Q: How does a small helical binder grip a surface where aromatic and aliphatic side chains lie among acidic ones? That is the problem posed by this site on a Rap1a immunity protein domain-containing protein from a Gammaproteobacteria bacterium.

Target: MRVTGKSIALVAALSAAPAMAAEQVATTADLLALCSVTVEDPAYPAAMGFCLGYIDAALDYHAAISAGPNNHPVTCPDDSITREEVVQVFVQASKTSAGLPGNEAPVEGVMRAVYEKWPCSGQ

Starting binder, 65 residues: ELDEELEEYYISKEKDEFKAAGLDEKSFEAMKKAFISFAKKNNGNLLFIYKTFLQIFFSLRKLIQ

Predicted starting complex, target first:
Amino acid sequence: MRVTGKSIALVAALSAAPAMAAEQVATTADLLALCSVTVEDPAYPAAMGFCLGYIDAALDYHAAISAGPNNHPVTCPDDSITREEVVQVFVQASKTSAGLPGNEAPVEGVMRAVYEKWPCSGQ
Amino acid sequence: ELDEELEEYYISKEKDEFKAAGLDEKSFEAMKKAFISFAKKNNGNLLFIYKTFLQIFFSLRKLIQ
């Protein structure tokens, strides 16, 4: 039936909302797209909200897991850093000539960026 | 109410895996609070958010250990 085929296409067109993009954040490239949205974009509140929330959660998990026995932190930022600063470090790392591997889990891209920015001292 | 619902969801899905990883109670509570905070701010599919946080956990454990 023609209606069934058209209904599928119409549903796909209607589902282009930012909420669907949030449910598809599987890779570093996906998170970078959200973190790179500019304040002038109508999607900014939702995209940056997810970005900041994800990075905040990644840092909280990093701290909790690093406290475990025989574990060592990936990154050692000073006490004054903000999650907004980490977002900028992540976005800037993607713009270097080395870049970030876009197919990794999003947290792995974040950790590569913060490892380079705030390395832990040798011990 | 919402905090309680999210907390029960988190506990029902993950308590054994986090304890098996050797994390103490303070670490588990910190991770639970991060999940609840994110879920409240990002009004999305709860299963997706939980899977996202599982991925964070296992990726970071791999990197830190």

A: Mainly with its second and third helices, which cover the target's F50, Y54, Y61 and I65. All structures and effects here come from prediction, with no binding measured. Each round alters the parent, the best binder so far; substitutions always name binder residues.

Q: Round one is S12K/F53L/R61L/I64V. S12 has no stable contact; F53 meets the target's A57 and Y61, R61 grazes its I65, and I64 touches its H62, I65, S66, N71 and H72. Which way does predicted affinity move?

A: Upward, making this the parent. K12 stays free, L53 keeps the target's Y61, and L61 grazes its I65 and N71. V64 retains the target's S66 and N71 and forms a backbone hydrogen bond with its H72. The smaller valine may let the backbones approach, though no substitution is isolated.

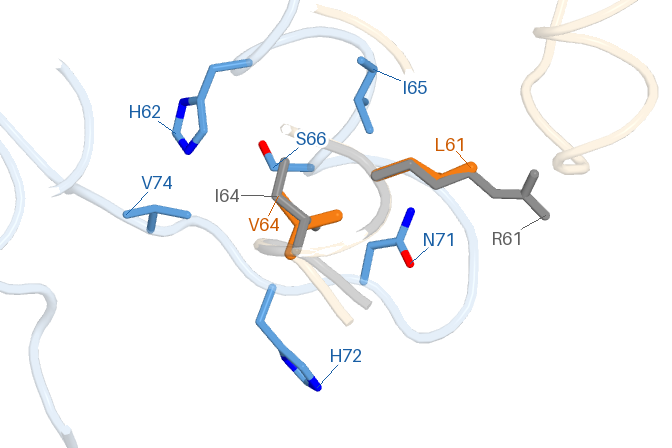
I64V and R61L near the target's I65, S66, N71 and H72, with old side chains gray, new ones orange and target residues blue. Each close-up shows one of several predicted models, with close polar atoms joined by dashes; some don't hold up in repeat predictions, and the text doesn't count them.

Q: Next is E14M/S27N. E14 touches and hydrogen-bonds to the target's Y61; S27 brushes its A64. In which direction is binding predicted to go?

A: Upward, and both are carried forward. M14 lies against the target's Y61 without the hydrogen bond, while N27 brushes its A64 and A67. Nonpolar cover may suit that ring better than a carboxylate, but either substitution could be responsible.

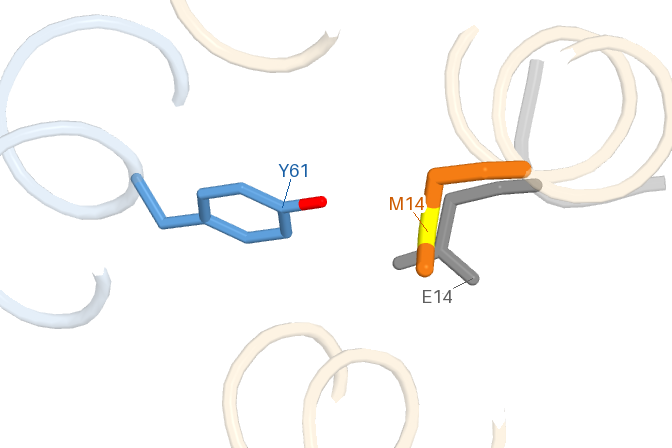
E14M beside the target's Y61.

Q: In L53P/Q65S, L53 rests on the target's Y61 and Q65 skims its N71. Is complex formation favoured or disfavoured in the model?

A: Strongly disfavoured, with no reliable placement of the binder. Proline lacks the amide hydrogen a helix needs, so it probably disrupts the third helix.

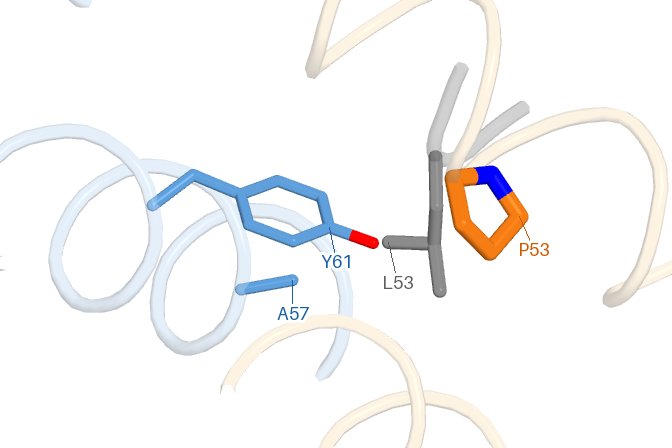
L53P near the target's A57 and Y61.

Q: Take F57Y/L60F. F57 contacts the target's Y61 and I65, and L60 nestles among its Y61, H62, I65, V107 and M111. Harmful or helpful to predicted binding?

A: Very harmful, apparently; no convincing complex emerges. A ring may not fit the leucine's space, or the added hydroxyl may be buried without a partner.

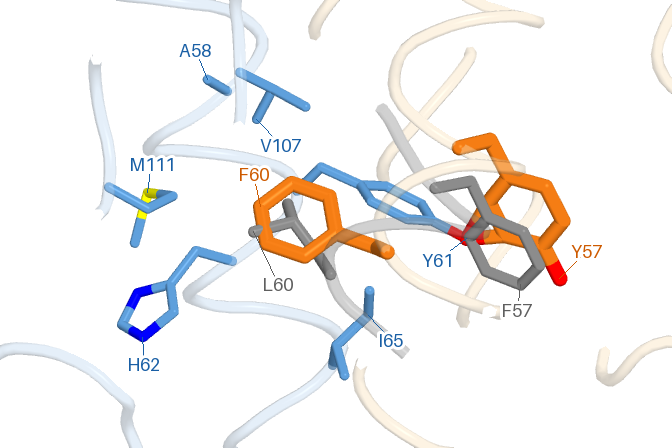
F57Y and L60F among the target's Y61, H62, I65, V107 and M111.

Q: With L53A/S59R, L53 starts against the target's Y61, and S59 just reaches its A105, V107 and E108. How does predicted affinity change?

A: It falls sharply. R59 contacts the target's V107 and makes a salt bridge with its E108, but A53 hardly reaches its Y61, and the binder's M14 leaves that ring too. Lost cover on the tyrosine plausibly outweighs the ion pair.

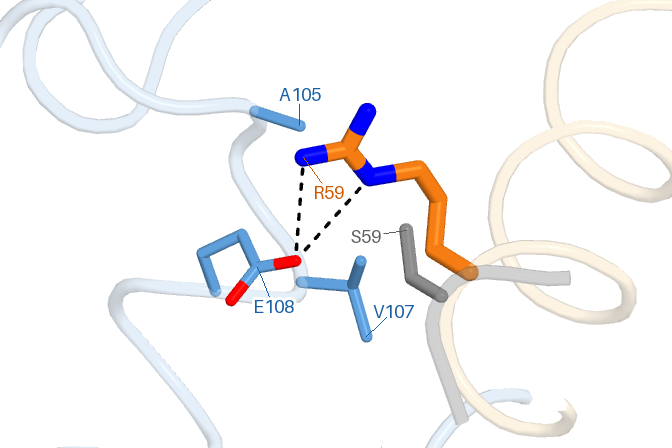
S59R by the target's A105, V107 and E108.

Q: Now F18Y/L53A/S59K/V64L. F18 grazes the target's A64, L53 and S59 sit as before, and V64 meets its S66, N71 and H72. Where does this variant stand in predicted binding?

A: Far behind the parent. Y18 still only grazes, A53 touches the target's Y61, and K59 pairs with its E108. L64 moves to the target's H62, I65 and P73, losing the backbone hydrogen bond. That loss or the smaller side chain at 53 could explain it.

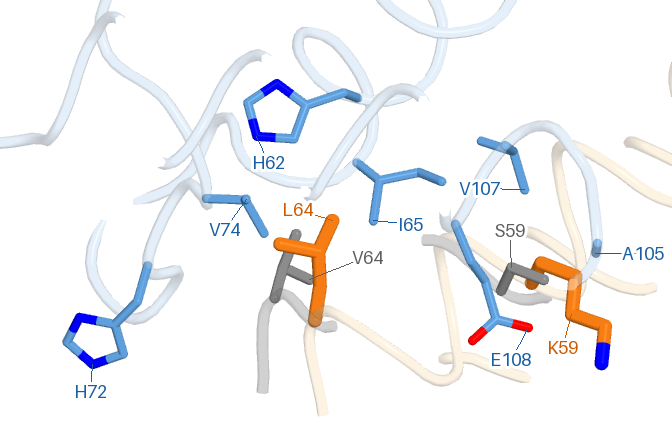
V64L and S59K with the target's H62, I65, H72 and E108.

Q: In F38W/I56D, F38 lies over the target's F50, G53 and Y54, and I56 sits among its Y54, Y61 and V107. Where does computed affinity move?

A: Steeply downward, and the binder finds no dependable position. Burying aspartate among nonpolar groups is probably costly, and tryptophan may add crowding.

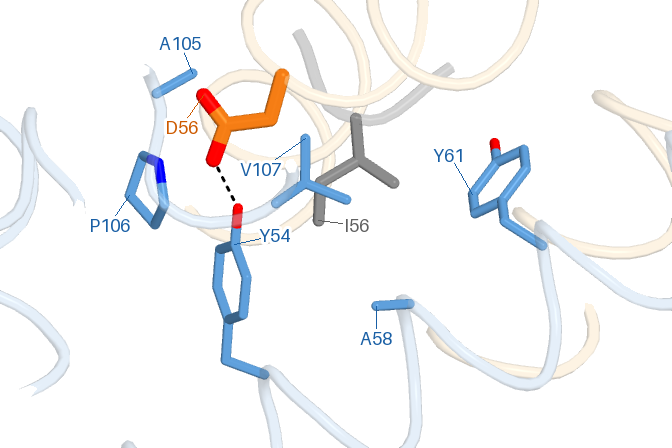
I56D amid the target's Y54, Y61 and V107.

Q: Then N27D/L60M. N27 brushes the target's A64 and A67; L60 fills the space between its Y61, H62, I65, V107 and M111. Which way does this push modelled binding?

A: Far downward, and the binder shifts. M60 gains the target's A58 but loses its V107, while D27 only skims its I65. Flexible methionine may anchor less well than branched leucine, though the new charge could also matter.

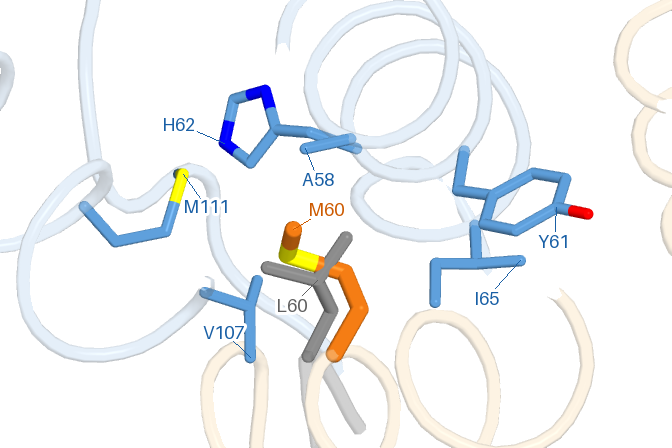
L60M among the target's A58, Y61, H62, I65, V107 and M111.

Q: Consider F18P/G22R/T52N/V64A. F18 and G22 lightly touch the target's A64 and P69 respectively, T52 rests on its Y54, and V64 meets its S66, N71 and H72. Does the prediction favour complex formation?

A: It strongly disfavours it. R22 hydrogen-bonds to the target's N71, but P18 has no lasting contact, N52 only brushes its F50 and Y54, and A64 of the binder loses the backbone bond to its H72. Looser packing at both ends of the site, or proline in the first helix, may be responsible.

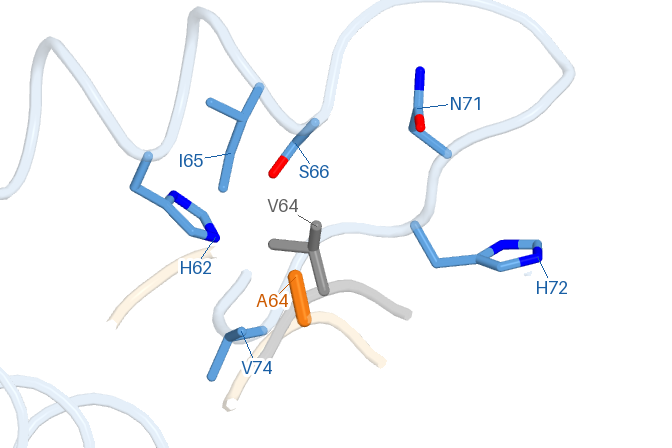
V64A near the target's I65, S66, N71, H72 and V74.

Q: For K41P/F48L, K41 forms a salt bridge with the target's D56, and F48 leans on its E23 and F50. Helpful or harmful, as modelled?

A: Very harmful, it seems. P41 touches the target's G49 but cannot pair with its D56, and L48 loses its F50, just grazing its A22 and E23. Lost aromatic contact and a proline in the second helix are both plausible causes.

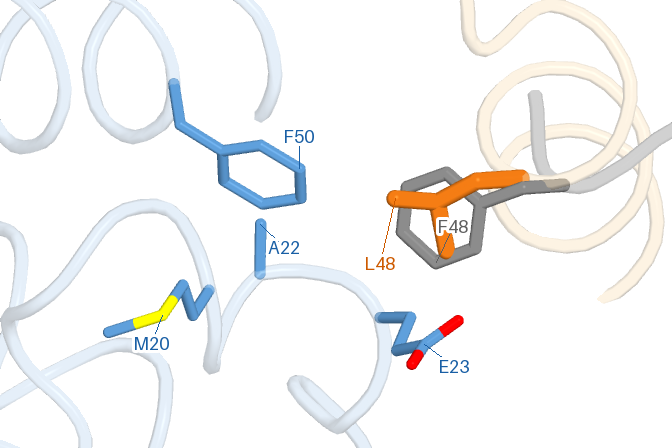
F48L beside the target's A22, E23 and F50.

Q: In L23F/F38M, L23 touches the target's I65, and F38 covers its F50, G53 and Y54. What happens to predicted affinity?

A: It falls, though less drastically. F23 adds the target's G68, and M38 keeps the same partners, while the binder's K41 loses its salt bridge. A flat ring may cover the glycine and its aromatic neighbours better than methionine, but L23F could share the blame.

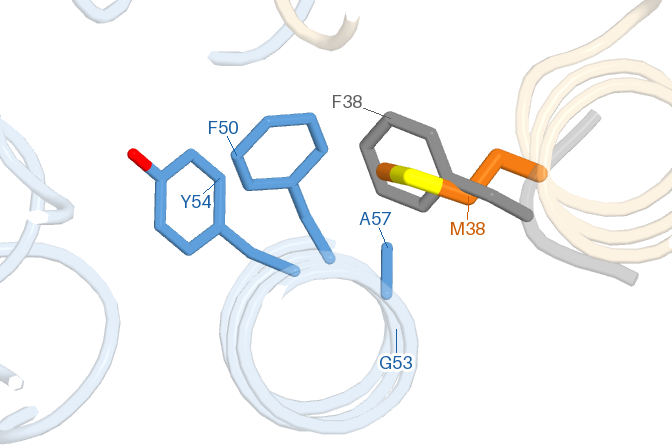
F38M over the target's F50, G53, Y54 and A57.

Q: Next, N27I/M31D/A34N/F57K. N27 brushes the target's A64 and A67, M31 meets its Y61 and A64, A34 its D60 and Y61, and F57 its Y61 and I65. How does predicted binding compare with the parent's?

A: Far behind, with the binder displaced. I27 reaches the target's I65 and N34 its A57; D31 hydrogen-bonds to its Y61, which K57 also touches. Surrounding that ring with polar and charged groups probably costs more than the hydrogen bond returns.

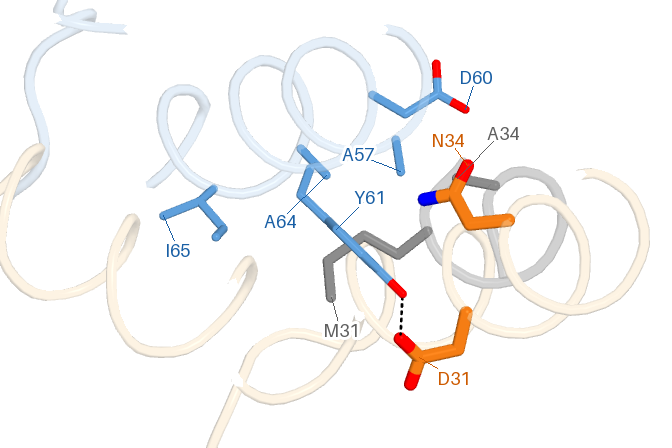
M31D and A34N near the target's A57, D60, Y61 and A64.

Q: What about L53F/I56L/F57L/L63I? L53, I56 and F57 all contact the target's Y61, with I56 also on its Y54 and V107 and F57 on its I65; L63 touches its M111. Which way does expected affinity go?

A: Sharply downward. All four keep their partners, F53 and L56 add the target's A57, L56 also its A58, and I63 its V74 and E108. These contacts do not explain the drop; side-chain shape may matter as much as hydrophobicity.

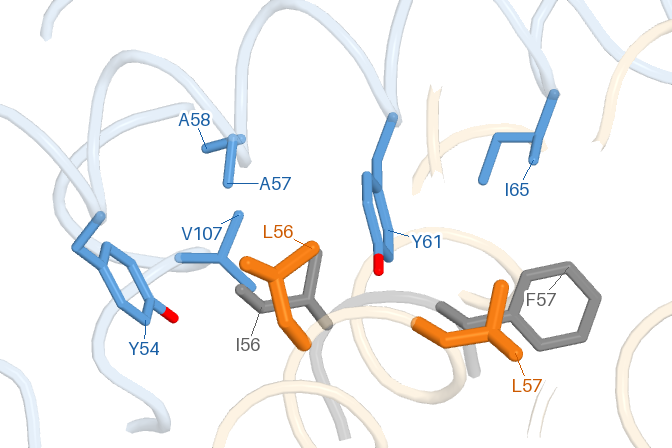
I56L and F57L against the target's Y54, Y61, I65 and V107.

Q: In F35L/L60I/L63F/Q65E, F35 grazes the target's Y61 and Q65 its N71. L60 occupies its usual hollow, and L63 touches the target's M111. Where is predicted binding pushed?

A: A long way down. L35 loses contact, I60 keeps the leucine's partners, F63 adds the target's E108, and E65 still only grazes. The contacts offer little explanation, although β-branched isoleucine may suit this helical position poorly.

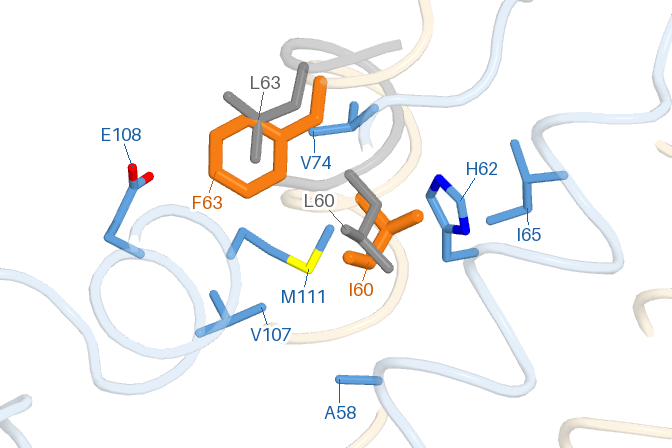
L60I and L63F near the target's H62, I65, V107, E108 and M111.

Q: With L47E/S59K, L47 has no steady partner, and S59 skims the target's A105, V107 and E108. Is the modelled complex favoured or disfavoured?

A: Neither; it is about level, and the parent stays. E47 remains free, while K59 lies against all three target residues and forms a salt bridge with E108. Such an exposed ion pair may be worth little. The result also suggests that S59K was not the main liability in round six.

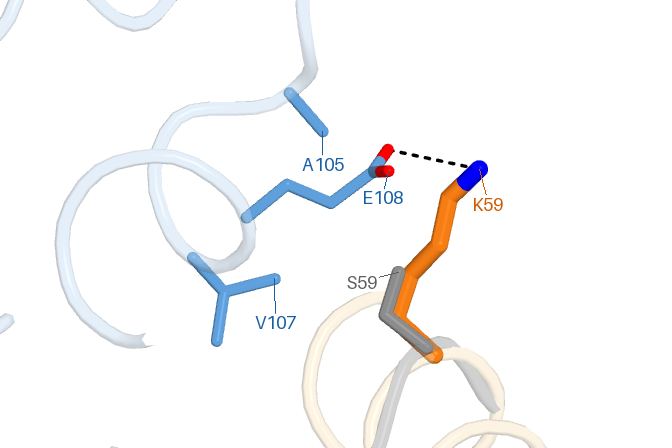
S59K by the target's A105, V107 and E108.

Q: Take L23I/S37K. L23 rests on the target's I65, and S37 makes no stable contact. Harmful or helpful for predicted binding?

A: Helpful, apparently, and both are kept. I23 retains the target's I65, and K37 forms salt bridges with its D56 and D60, while the binder's K41 gives up its own. A lysine between neighbouring carboxylates plausibly explains the gain, although L23I may contribute.

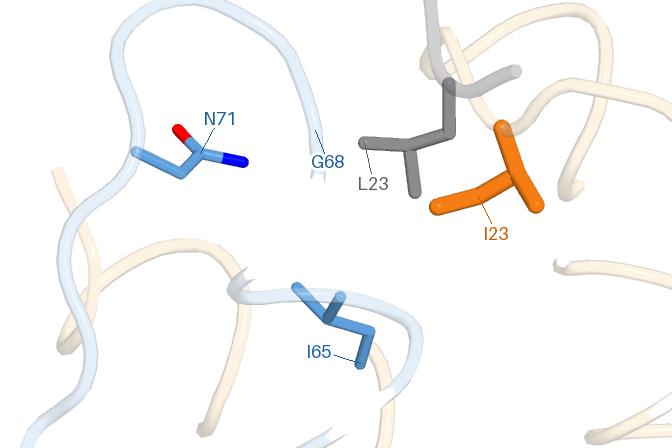
L23I near the target's I65, G68 and N71.

Q: Which design is best overall?

A: That one, carrying S12K/E14M/L23I/S27N/S37K/F53L/R61L/I64V. It is predicted to bind far better than the starting binder, with a confidently modelled interface.

Final binder: ELDEELEEYYIKKMKDEFKAAGIDEKNFEAMKKAFIKFAKKNNGNLLFIYKTLLQIFFSLLKLVQ

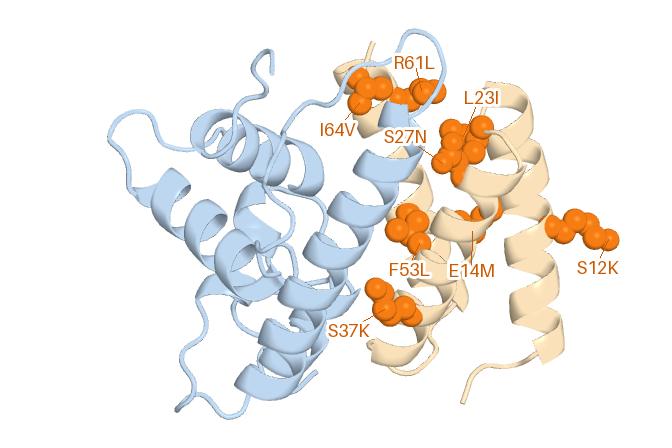
The whole final complex, with the target pale blue, the binder pale orange and side chains that differ from the start as orange spheres.

Q: So what does this target want from a binder?

A: The predictions favour closely fitted nonpolar cover around the target's Y61, supplied by the binder's F18, M31, A34, L53, I56, F57 and L60, with leucine at 60 also reaching the target's V107 and M111. At one end, they favour phenylalanines at binder positions 38 and 48 against the target's F50. At the other, they favour I23 on the target's I65, and valine at 64, whose backbone bonds to its H72. Lysine at 37 suits the target's D56 and D60, whereas a positive charge at 59 brings no evident gain.

They disfavour prolines in helices, charges in the nonpolar core, alanine at 53, and even conservative reshaping at 56, 57 and 60. Because the substitutions came in groups, each preference for a single position remains an inference.